User: The target is an ArnR1-like winged helix-turn-helix domain-containing protein.

Target sequence: MAEDEIKSKGIVFYVLCRLHELCIAMPELASTSDEIAPKIDLPKEQTLEALYKLESESLITTIEVEGKKKFYLTSKGILAACSVFT

Starting nanobody, numbered sequentially along the chain: QVQLQESGGGLVQPGGSLRLSCAASGDVSSIILLGWYRQSPGKQRELVATISKRGRTYHVYSVKGRFTISRENAKNAWYLQMNSLKPEDTGVYYCHAFLRDFRESWGQGTQVTVSS

A model of the two together, with the target as the first chain:
């Protein structure tokens, strides 16, 4: 398997691409897992697991707003989602 | 467990069309998202399109308007209709299923070659 295991795992790469499509790429647009899940047609639990995997690879980051964890893409995440060949 | 079998790949000229098929067997009701991915020579596997259990579709920008993912519930089969094919669409296309229990299944891949 290629060194970018996150890209080769279907569900995690799907979530990465959908975050990019939704423009969740800056703190002002950061979103909770509960906000993200319905927009990408996945159940809450599967969405959250994918978000944590993306975070562990530094493809997304979190901020805490009013006690809630919100996610948005890092620069690394944007590049990975766009891929050089989009 | 879910098993996936792709078919329909081949050689086609630019501007042509192909329809890929993915047949699923096993615990098909556990599939919550089905997708098509492709791997071009020398590149990483990339997402092409998905369809959720409820039938909502997503297509990446580079194929939007040219490719259409669809589902035939009676046959446990999914399709990728590929129109207006370009050389850059060349690659191995994989069917992928994401299951309720967090497992993933991949098909064996089918070669699509677009060349003049």
């Amino acid at each position: 398997m290629a060194e970018d295991e996150i890209k080769s795992k279907g569900i995690v790469f799907y979530v990465l691409c959908r975050l990019h499509e939704l423009c969740i790429a800056m703190p002002e647009l950061a979103s909770t897992s509960d906000e993200i899940a319905p927009k990408i047609d996945l159940p809450k639990e599967q969405t959250l697991e994918a978000l944590y995997k993306l975070e562990s690879e530094s493809l997304i980051t979190t901020i805490e707003v009013e006690g809630k964890k919100k996610f948005y893409l890092t620069s690394k995440g944007i590049l990975a989602a766009c891929s050089v060949f989009t | 467990q879910v098993q996936l079998q792709e078919s329909g790949g081949g050689l086609v000229q630019p501007g042509g069309s192909l329809r890929l098929s993915c047949a699923a067997s096993g615990d098909v009701s556990s599939i919550i998202l089905l997708g098509w991915y492709r791997q071009s020579p020398g590149k990483q596997r990339e997402l092409v399109a998905t369809i959720s259990k409820r039938g909502r579709t997503y297509h990446v920008y580079s194929v939007k308007g040219r490719f259409t993912i669809s589902r035939e519930n009676a046959k446990n089969a999914w399709y990728l209709q590929m129109n207006s094919l370009k050389p850059e669409d060349t690659g191995v296309y994989y069917c992928h299923a994401f299951l309720r229990d967090f497992r993933e299944s991949w098909g064996q891949g089918t070669q699509v070659t677009v060349s003049s």

Model: All structures here are modelled, and every effect on binding is predicted from those models rather than measured.

User: If Y58E and E104R are made in the binder, would you call it stronger or weaker?

Model: Weaker, by prediction, and the pose shifts. Binder Y58 lies against target R18 and E21, whereas E58 meets E21, a like charge, and L22. Binder E104 hydrogen-bonds to the target's G10 and I11 backbone and touches I11; R104 instead reaches F13 and the F85 backbone. Either change could be responsible. The starting design stays the baseline.

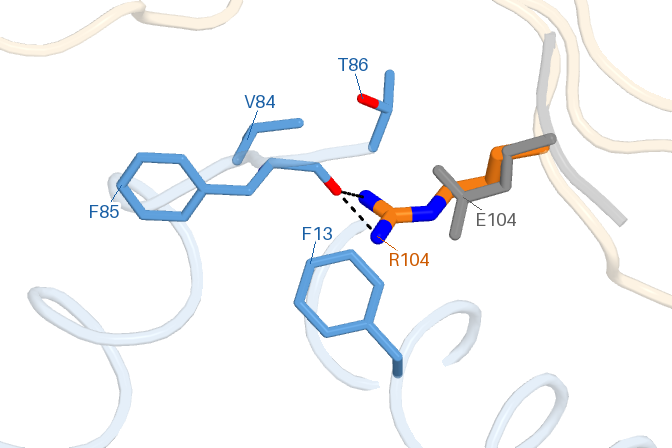
E104R near target F13, V84, F85 and T86, with the old binder overlaid on the new pose, the old side chain gray, the new one orange and target residues blue. These views use one predicted model apiece and draw its polar contacts as dashes; the text counts only contacts that most of the models share.

User: Would R56G, Y58R, F98H and F102P hurt how this binder sticks to the target?

Model: Yes, they're predicted to hurt badly, leaving no reliable pose. In the baseline, binder R56 forms a salt bridge with target D41, F98 rests on target I11 and Q46, and F102 covers target E45, Q46 and E49. Losing that bridge and three aromatic side chains at once plausibly costs too much.

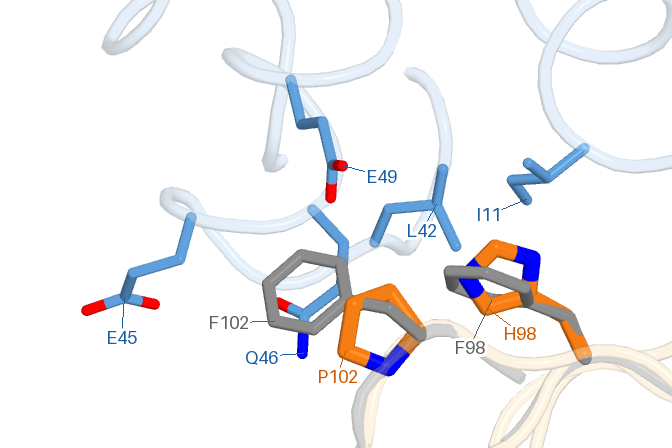
F102P and F98H overlaid on the earlier pose, with target I11, L42, E45, Q46 and E49.

User: Say what L33H and F102L do to the interaction.

Model: They loosen it greatly in the prediction, and the binder's placement becomes uncertain. Its L33 normally sits against target Y14 and L42, a greasy patch that may not suit polar histidine. Leucine at 102 also lacks the ring that spans target E45, Q46 and E49.

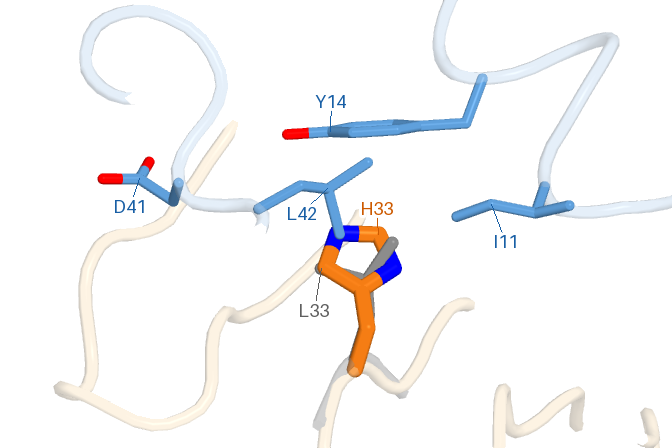
L33H superimposed on the earlier pose, with target I11, Y14, D41 and L42.

User: With V28I and S52T, is the binder stronger or weaker?

Model: Stronger, as predicted, and this variant becomes the baseline. Binder S52 only touches target D41, while T52 also hydrogen-bonds to it, and binder R54 now contacts D41 too. Threonine's extra methyl may hold its hydroxyl in a useful orientation. Neither valine nor isoleucine at 28 makes a steady contact, so S52T is the likelier cause, though it isn't isolated.

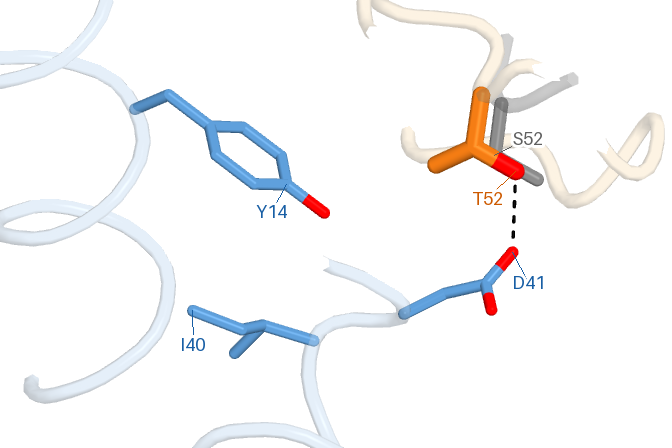
S52T with target Y14, I40 and D41.

User: Would Y58F and E104G hurt binding?

Model: Yes, severely, according to the model, which finds no dependable pose. Phenylalanine keeps the ring with which binder Y58 now covers target Y14, C17, R18 and E21. Glycine, however, removes the carboxylate that hydrogen-bonds to the target's G10 and I11 backbone. Acidic groups suit the exposed amides at the start of a helix, so E104G seems the costlier change.

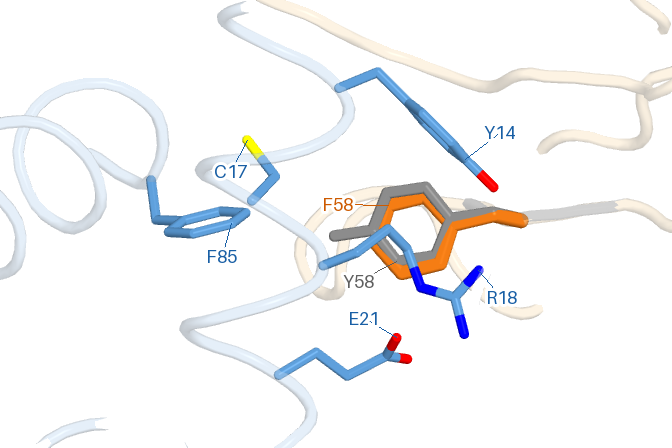
Y58F placed on the earlier pose, with target Y14, C17, R18, E21 and F85.

User: What do L33M and R100Q do to the interaction?

Model: They're predicted to loosen it. Binder M33 keeps leucine's contacts with target Y14 and L42, and Q100 keeps arginine's backbone hydrogen bond to target Q46. The losses appear elsewhere: binder E104 gives up its contact with target K9 and its bond to the G10 backbone. The contacts don't reveal how either change causes that.

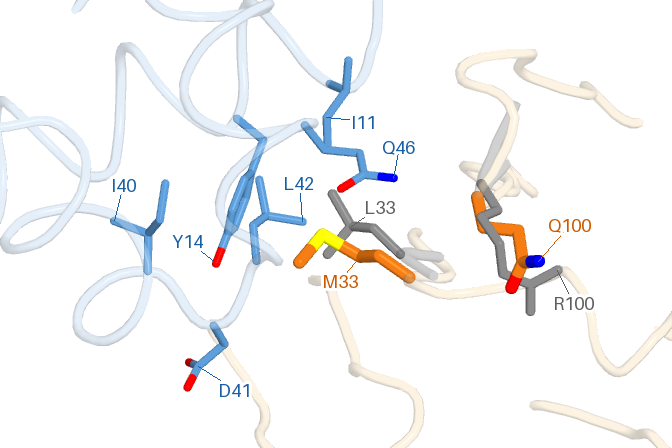
L33M and R100Q with target I11, Y14, I40, D41, L42 and Q46.

User: Would you call a variant with R54K and H96L stronger or weaker?

Model: Much weaker, in the prediction. Binder K54 preserves arginine's salt bridge to target D41, and L96 touches target G10 as histidine does. Yet binder E104 stops resting against target I11, and binder W106 leaves G10. Leucine may disturb the close fit there, but the retained contacts explain little of so large a drop.

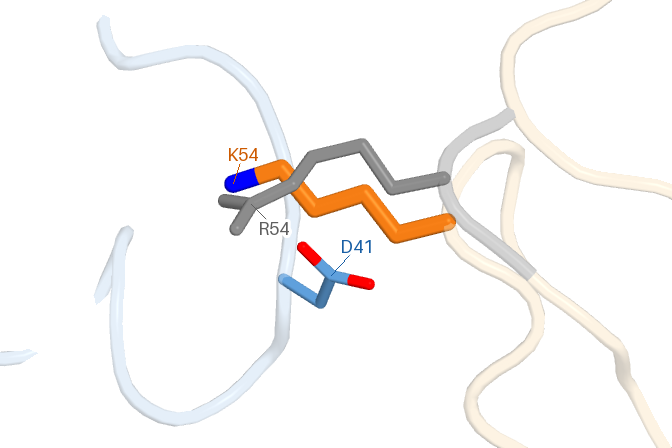
R54K with target D41.

User: Would I32L, R56N, Y58F and R100A hurt how it sticks?

Model: No, they're predicted to help, and all four enter the baseline. Binder R56 touches target D41, whereas N56 adds a hydrogen bond to it, perhaps because the shorter amide fits better. Binder L32 still meets target P43 and Q46, and F58 keeps all of tyrosine's contacts. Binder A100 retains the bond to target Q46, which uses the binder's backbone and needs no long side chain. No single change can take the credit, but tolerance of F58 strengthens the earlier suspicion of E104G.

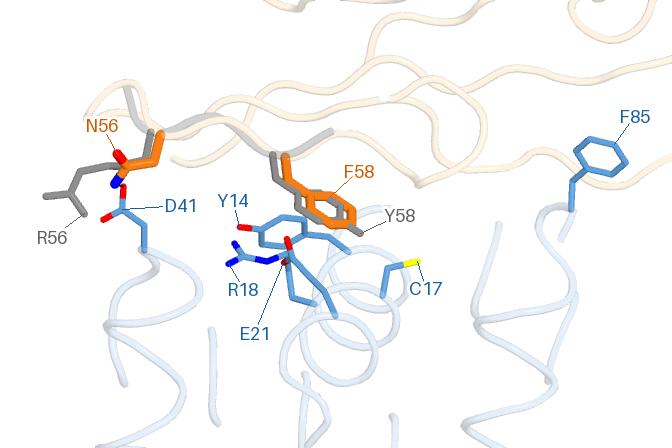
Y58F and R56N with target Y14, C17, R18, E21, D41 and F85.

User: Say what L32G, T50A, F58I and F98W do to the interaction.

Model: They loosen it sharply in the model, with no trustworthy pose. Glycine removes the side chain meeting target P43 and Q46. Binder T50 and F58 both touch target Y14, and their replacements are smaller, while tryptophan adds bulk by target I11. Any of these could spoil the fit.

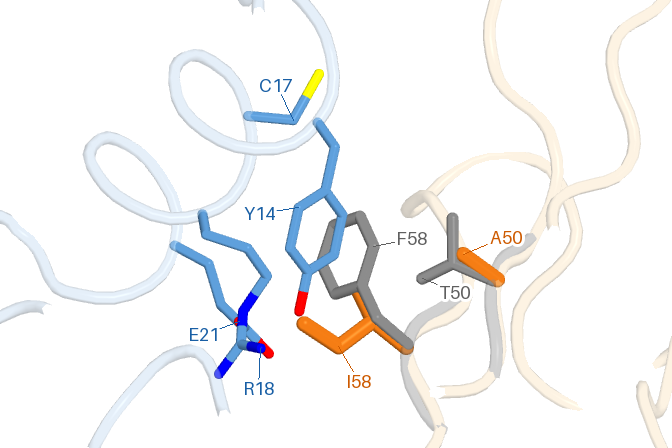
F58I and T50A overlaid on the earlier pose, with target Y14, C17, R18 and E21.

User: With T50E and F102S, is it stronger or weaker?

Model: Far weaker, by prediction, and it has no convincing placement. Glutamate brings a charge to where compact binder T50 meets the ring of target Y14. Serine offers little of the surface that binder F102 lays across target E45, Q46 and E49. Both are plausible liabilities.

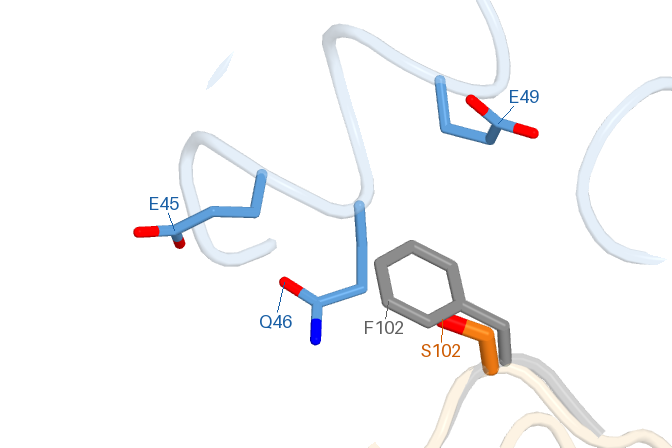
F102S superimposed on the earlier pose, with target E45, Q46 and E49.

User: Would L33Y and F98L hurt binding?

Model: Yes, the predicted damage is large, and the pose is unresolved. Tyrosine may crowd the spot where binder L33 meets target Y14, while leucine may underfill the space binder F98 occupies against target I11 and Q46. Being hydrophobic is apparently not enough without the matching shape.

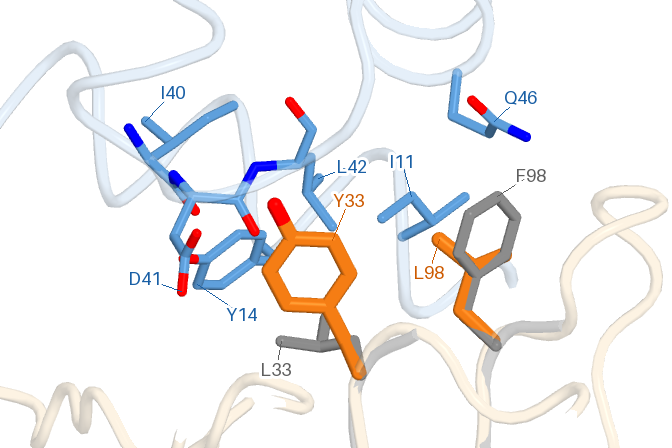
L33Y and F98L placed on the earlier pose, with target I11, Y14, I40, D41, L42 and Q46.

User: What do L32H, N56R, F102R and E104L do to the interaction?

Model: They're expected to loosen it drastically, with no settled pose. Leucine cannot accept the hydrogen bonds binder E104 takes from the target's G10 and I11 backbone. Arginine at 102 might seem suited to target E45 and E49, but it sacrifices the flat ring. Histidine also replaces a nonpolar contact with target P43. Arginine at 56 is compatible with earlier baselines, so it is the least suspect.

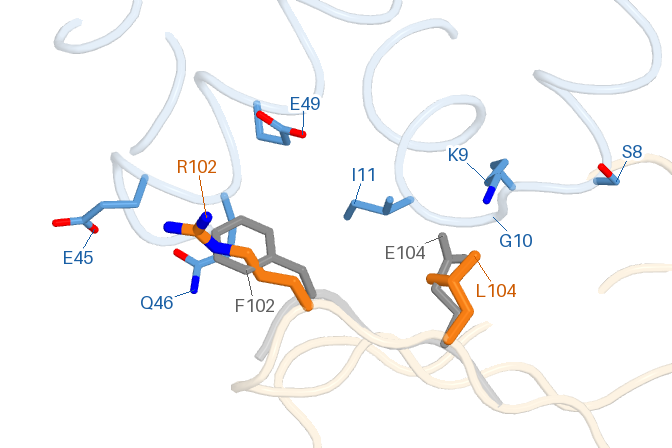
E104L and F102R overlaid on the earlier pose, with target S8, K9, G10, I11, E45, Q46 and E49.

User: If T52R and R54N are made, is the binder stronger or weaker?

Model: Much weaker, the model suggests, and it cannot be placed reliably. Binder T52 hydrogen-bonds to target D41, and binder R54 forms a salt bridge with it. This variant keeps a positive charge nearby, but arginine may be too long for position 52, and neutral N54 cannot form the bridge.

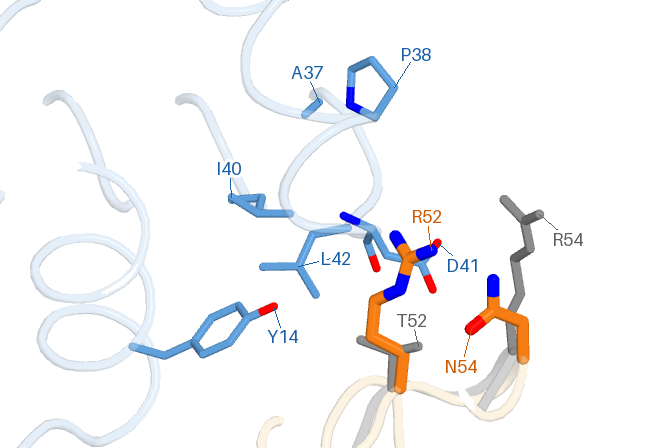
T52R and R54N superimposed on the earlier pose, with target Y14, A37, P38, I40, D41 and L42.

User: Would R54P and E104R hurt how it sticks?

Model: Yes, they're predicted to hurt heavily, leaving the pose in doubt. Proline removes the positive partner for target D41 and constrains the binder's CDR2 loop. Arginine at 104 cannot accept bonds from the target's G10 and I11 amides, and brings a like charge near target K9. Two separate polar anchors probably go together.

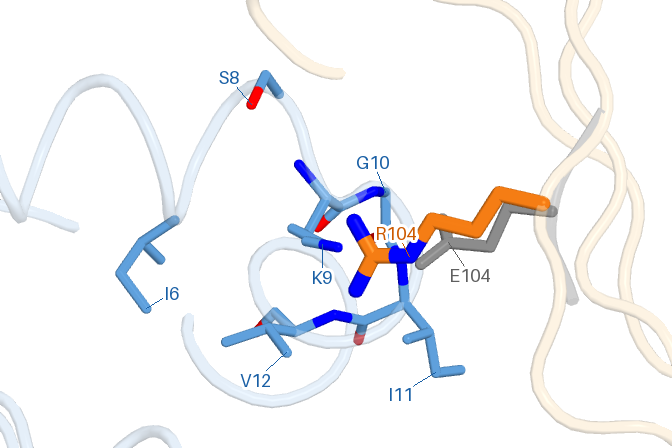
E104R placed on the earlier pose, with target I6, S8, K9, G10, I11 and V12.

User: Say what F58Q and F102W do to the interaction.

Model: They loosen it greatly by prediction, and no credible pose emerges. Flexible, polar glutamine replaces the ring lying along target Y14, C17, R18 and E21. Tryptophan keeps binder position 102 aromatic but may be too broad for its place on target E45, Q46 and E49. Their effects can't be separated.

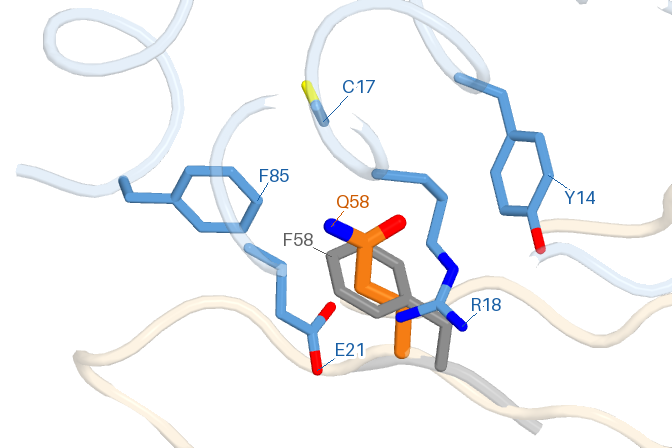
F58Q with target Y14, C17, R18, E21 and F85.

User: With L32A and F98W, would you call it stronger or weaker?

Model: Far weaker, as modelled. Binder L32 sits against target P43 and Q46, but A32 only grazes L42 and Q46. Binder W98 keeps phenylalanine's contacts with target I11 and Q46 and adds L42, which binder L33 also reaches. The backbone bond to Q46 moves from binder A100 to L99, suggesting a shift in CDR3. The new contacts apparently don't make up for that shift or the smaller side chain at 32.

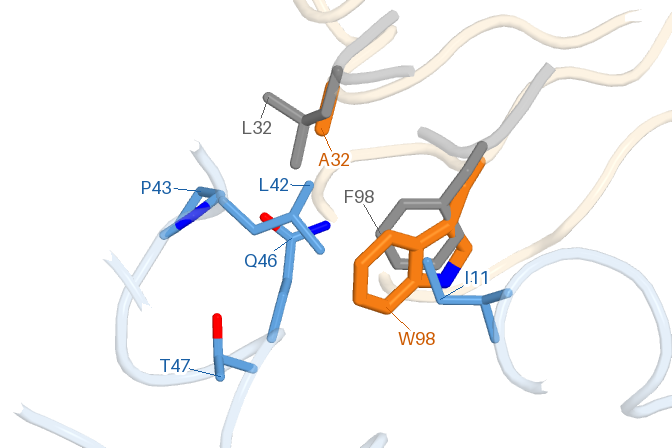
F98W and L32A with target I11, L42, P43, Q46 and T47.

User: Would T52S, R54Q, N56S and F58Y hurt binding?

Model: Yes, they're predicted to hurt. Both serines still hydrogen-bond to target D41, but binder S56 loses asparagine's close packing, and Q54 merely brushes D41 with no salt bridge. Binder Y58 keeps target C17, R18 and E21 but loses Y14, while binder F98 gains target L42. Since S52 and Y58 appear in earlier baselines, the weakened hold on D41 from positions 54 and 56 is a reasonable explanation.

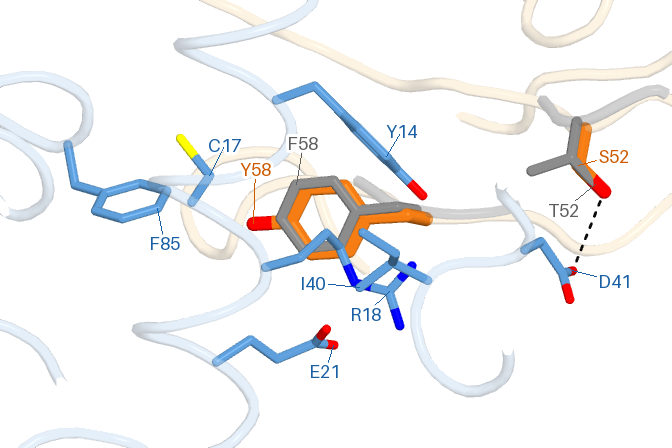
F58Y and T52S with target Y14, C17, R18, E21, I40, D41 and F85.

User: Which design is best overall, and what does this target want from a binder?

Model: The best carries V28I, I32L, S52T, R56N, Y58F and R100A. It is predicted to bind far better than the start, with moderate confidence in the modelled interface.

Its sequence is: QVQLQESGGGLVQPGGSLRLSCAASGDISSILLLGWYRQSPGKQRELVATITKRGNTFHVYSVKGRFTISRENAKNAWYLQMNSLKPEDTGVYYCHAFLADFRESWGQGTQVTVSS

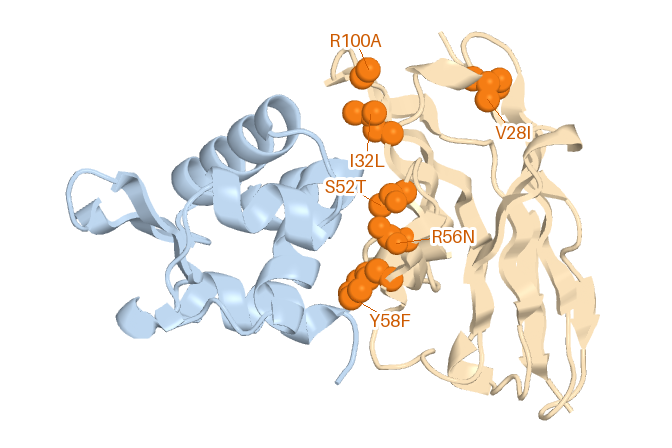
The final complex, with the target pale blue, the binder pale orange and side chains that differ from the start as orange spheres.

The predictions favor surrounding target D41 with small hydrogen-bond donors and a positive charge, supplied by binder T52, N56 and R54. They also favor binder E104, an acid facing the target's G10 and I11 backbone. Binder Y37, H96 and W106 close around target G10, and binder Q44 hydrogen-bonds to target D4 and K7.

For packing, they favor phenylalanine at binder 58 along the target's Y14 to E21 helix, at 98 against target I11 and Q46, and at 102 across target E45, Q46 and E49. Medium aliphatic side chains suit binder 32, by target P43, and 33, which joins compact T50 against target Y14. Binder L47 covers target F13 and C17. Position 100 bonds through its backbone, so alanine suffices.

The predictions argue against replacing binder E104, removing the charge at 54, shrinking 32, losing the ring at 58, or making 98 and 102 either smaller or bulkier. Every variant combines changes, so these are preferences inferred from combinations.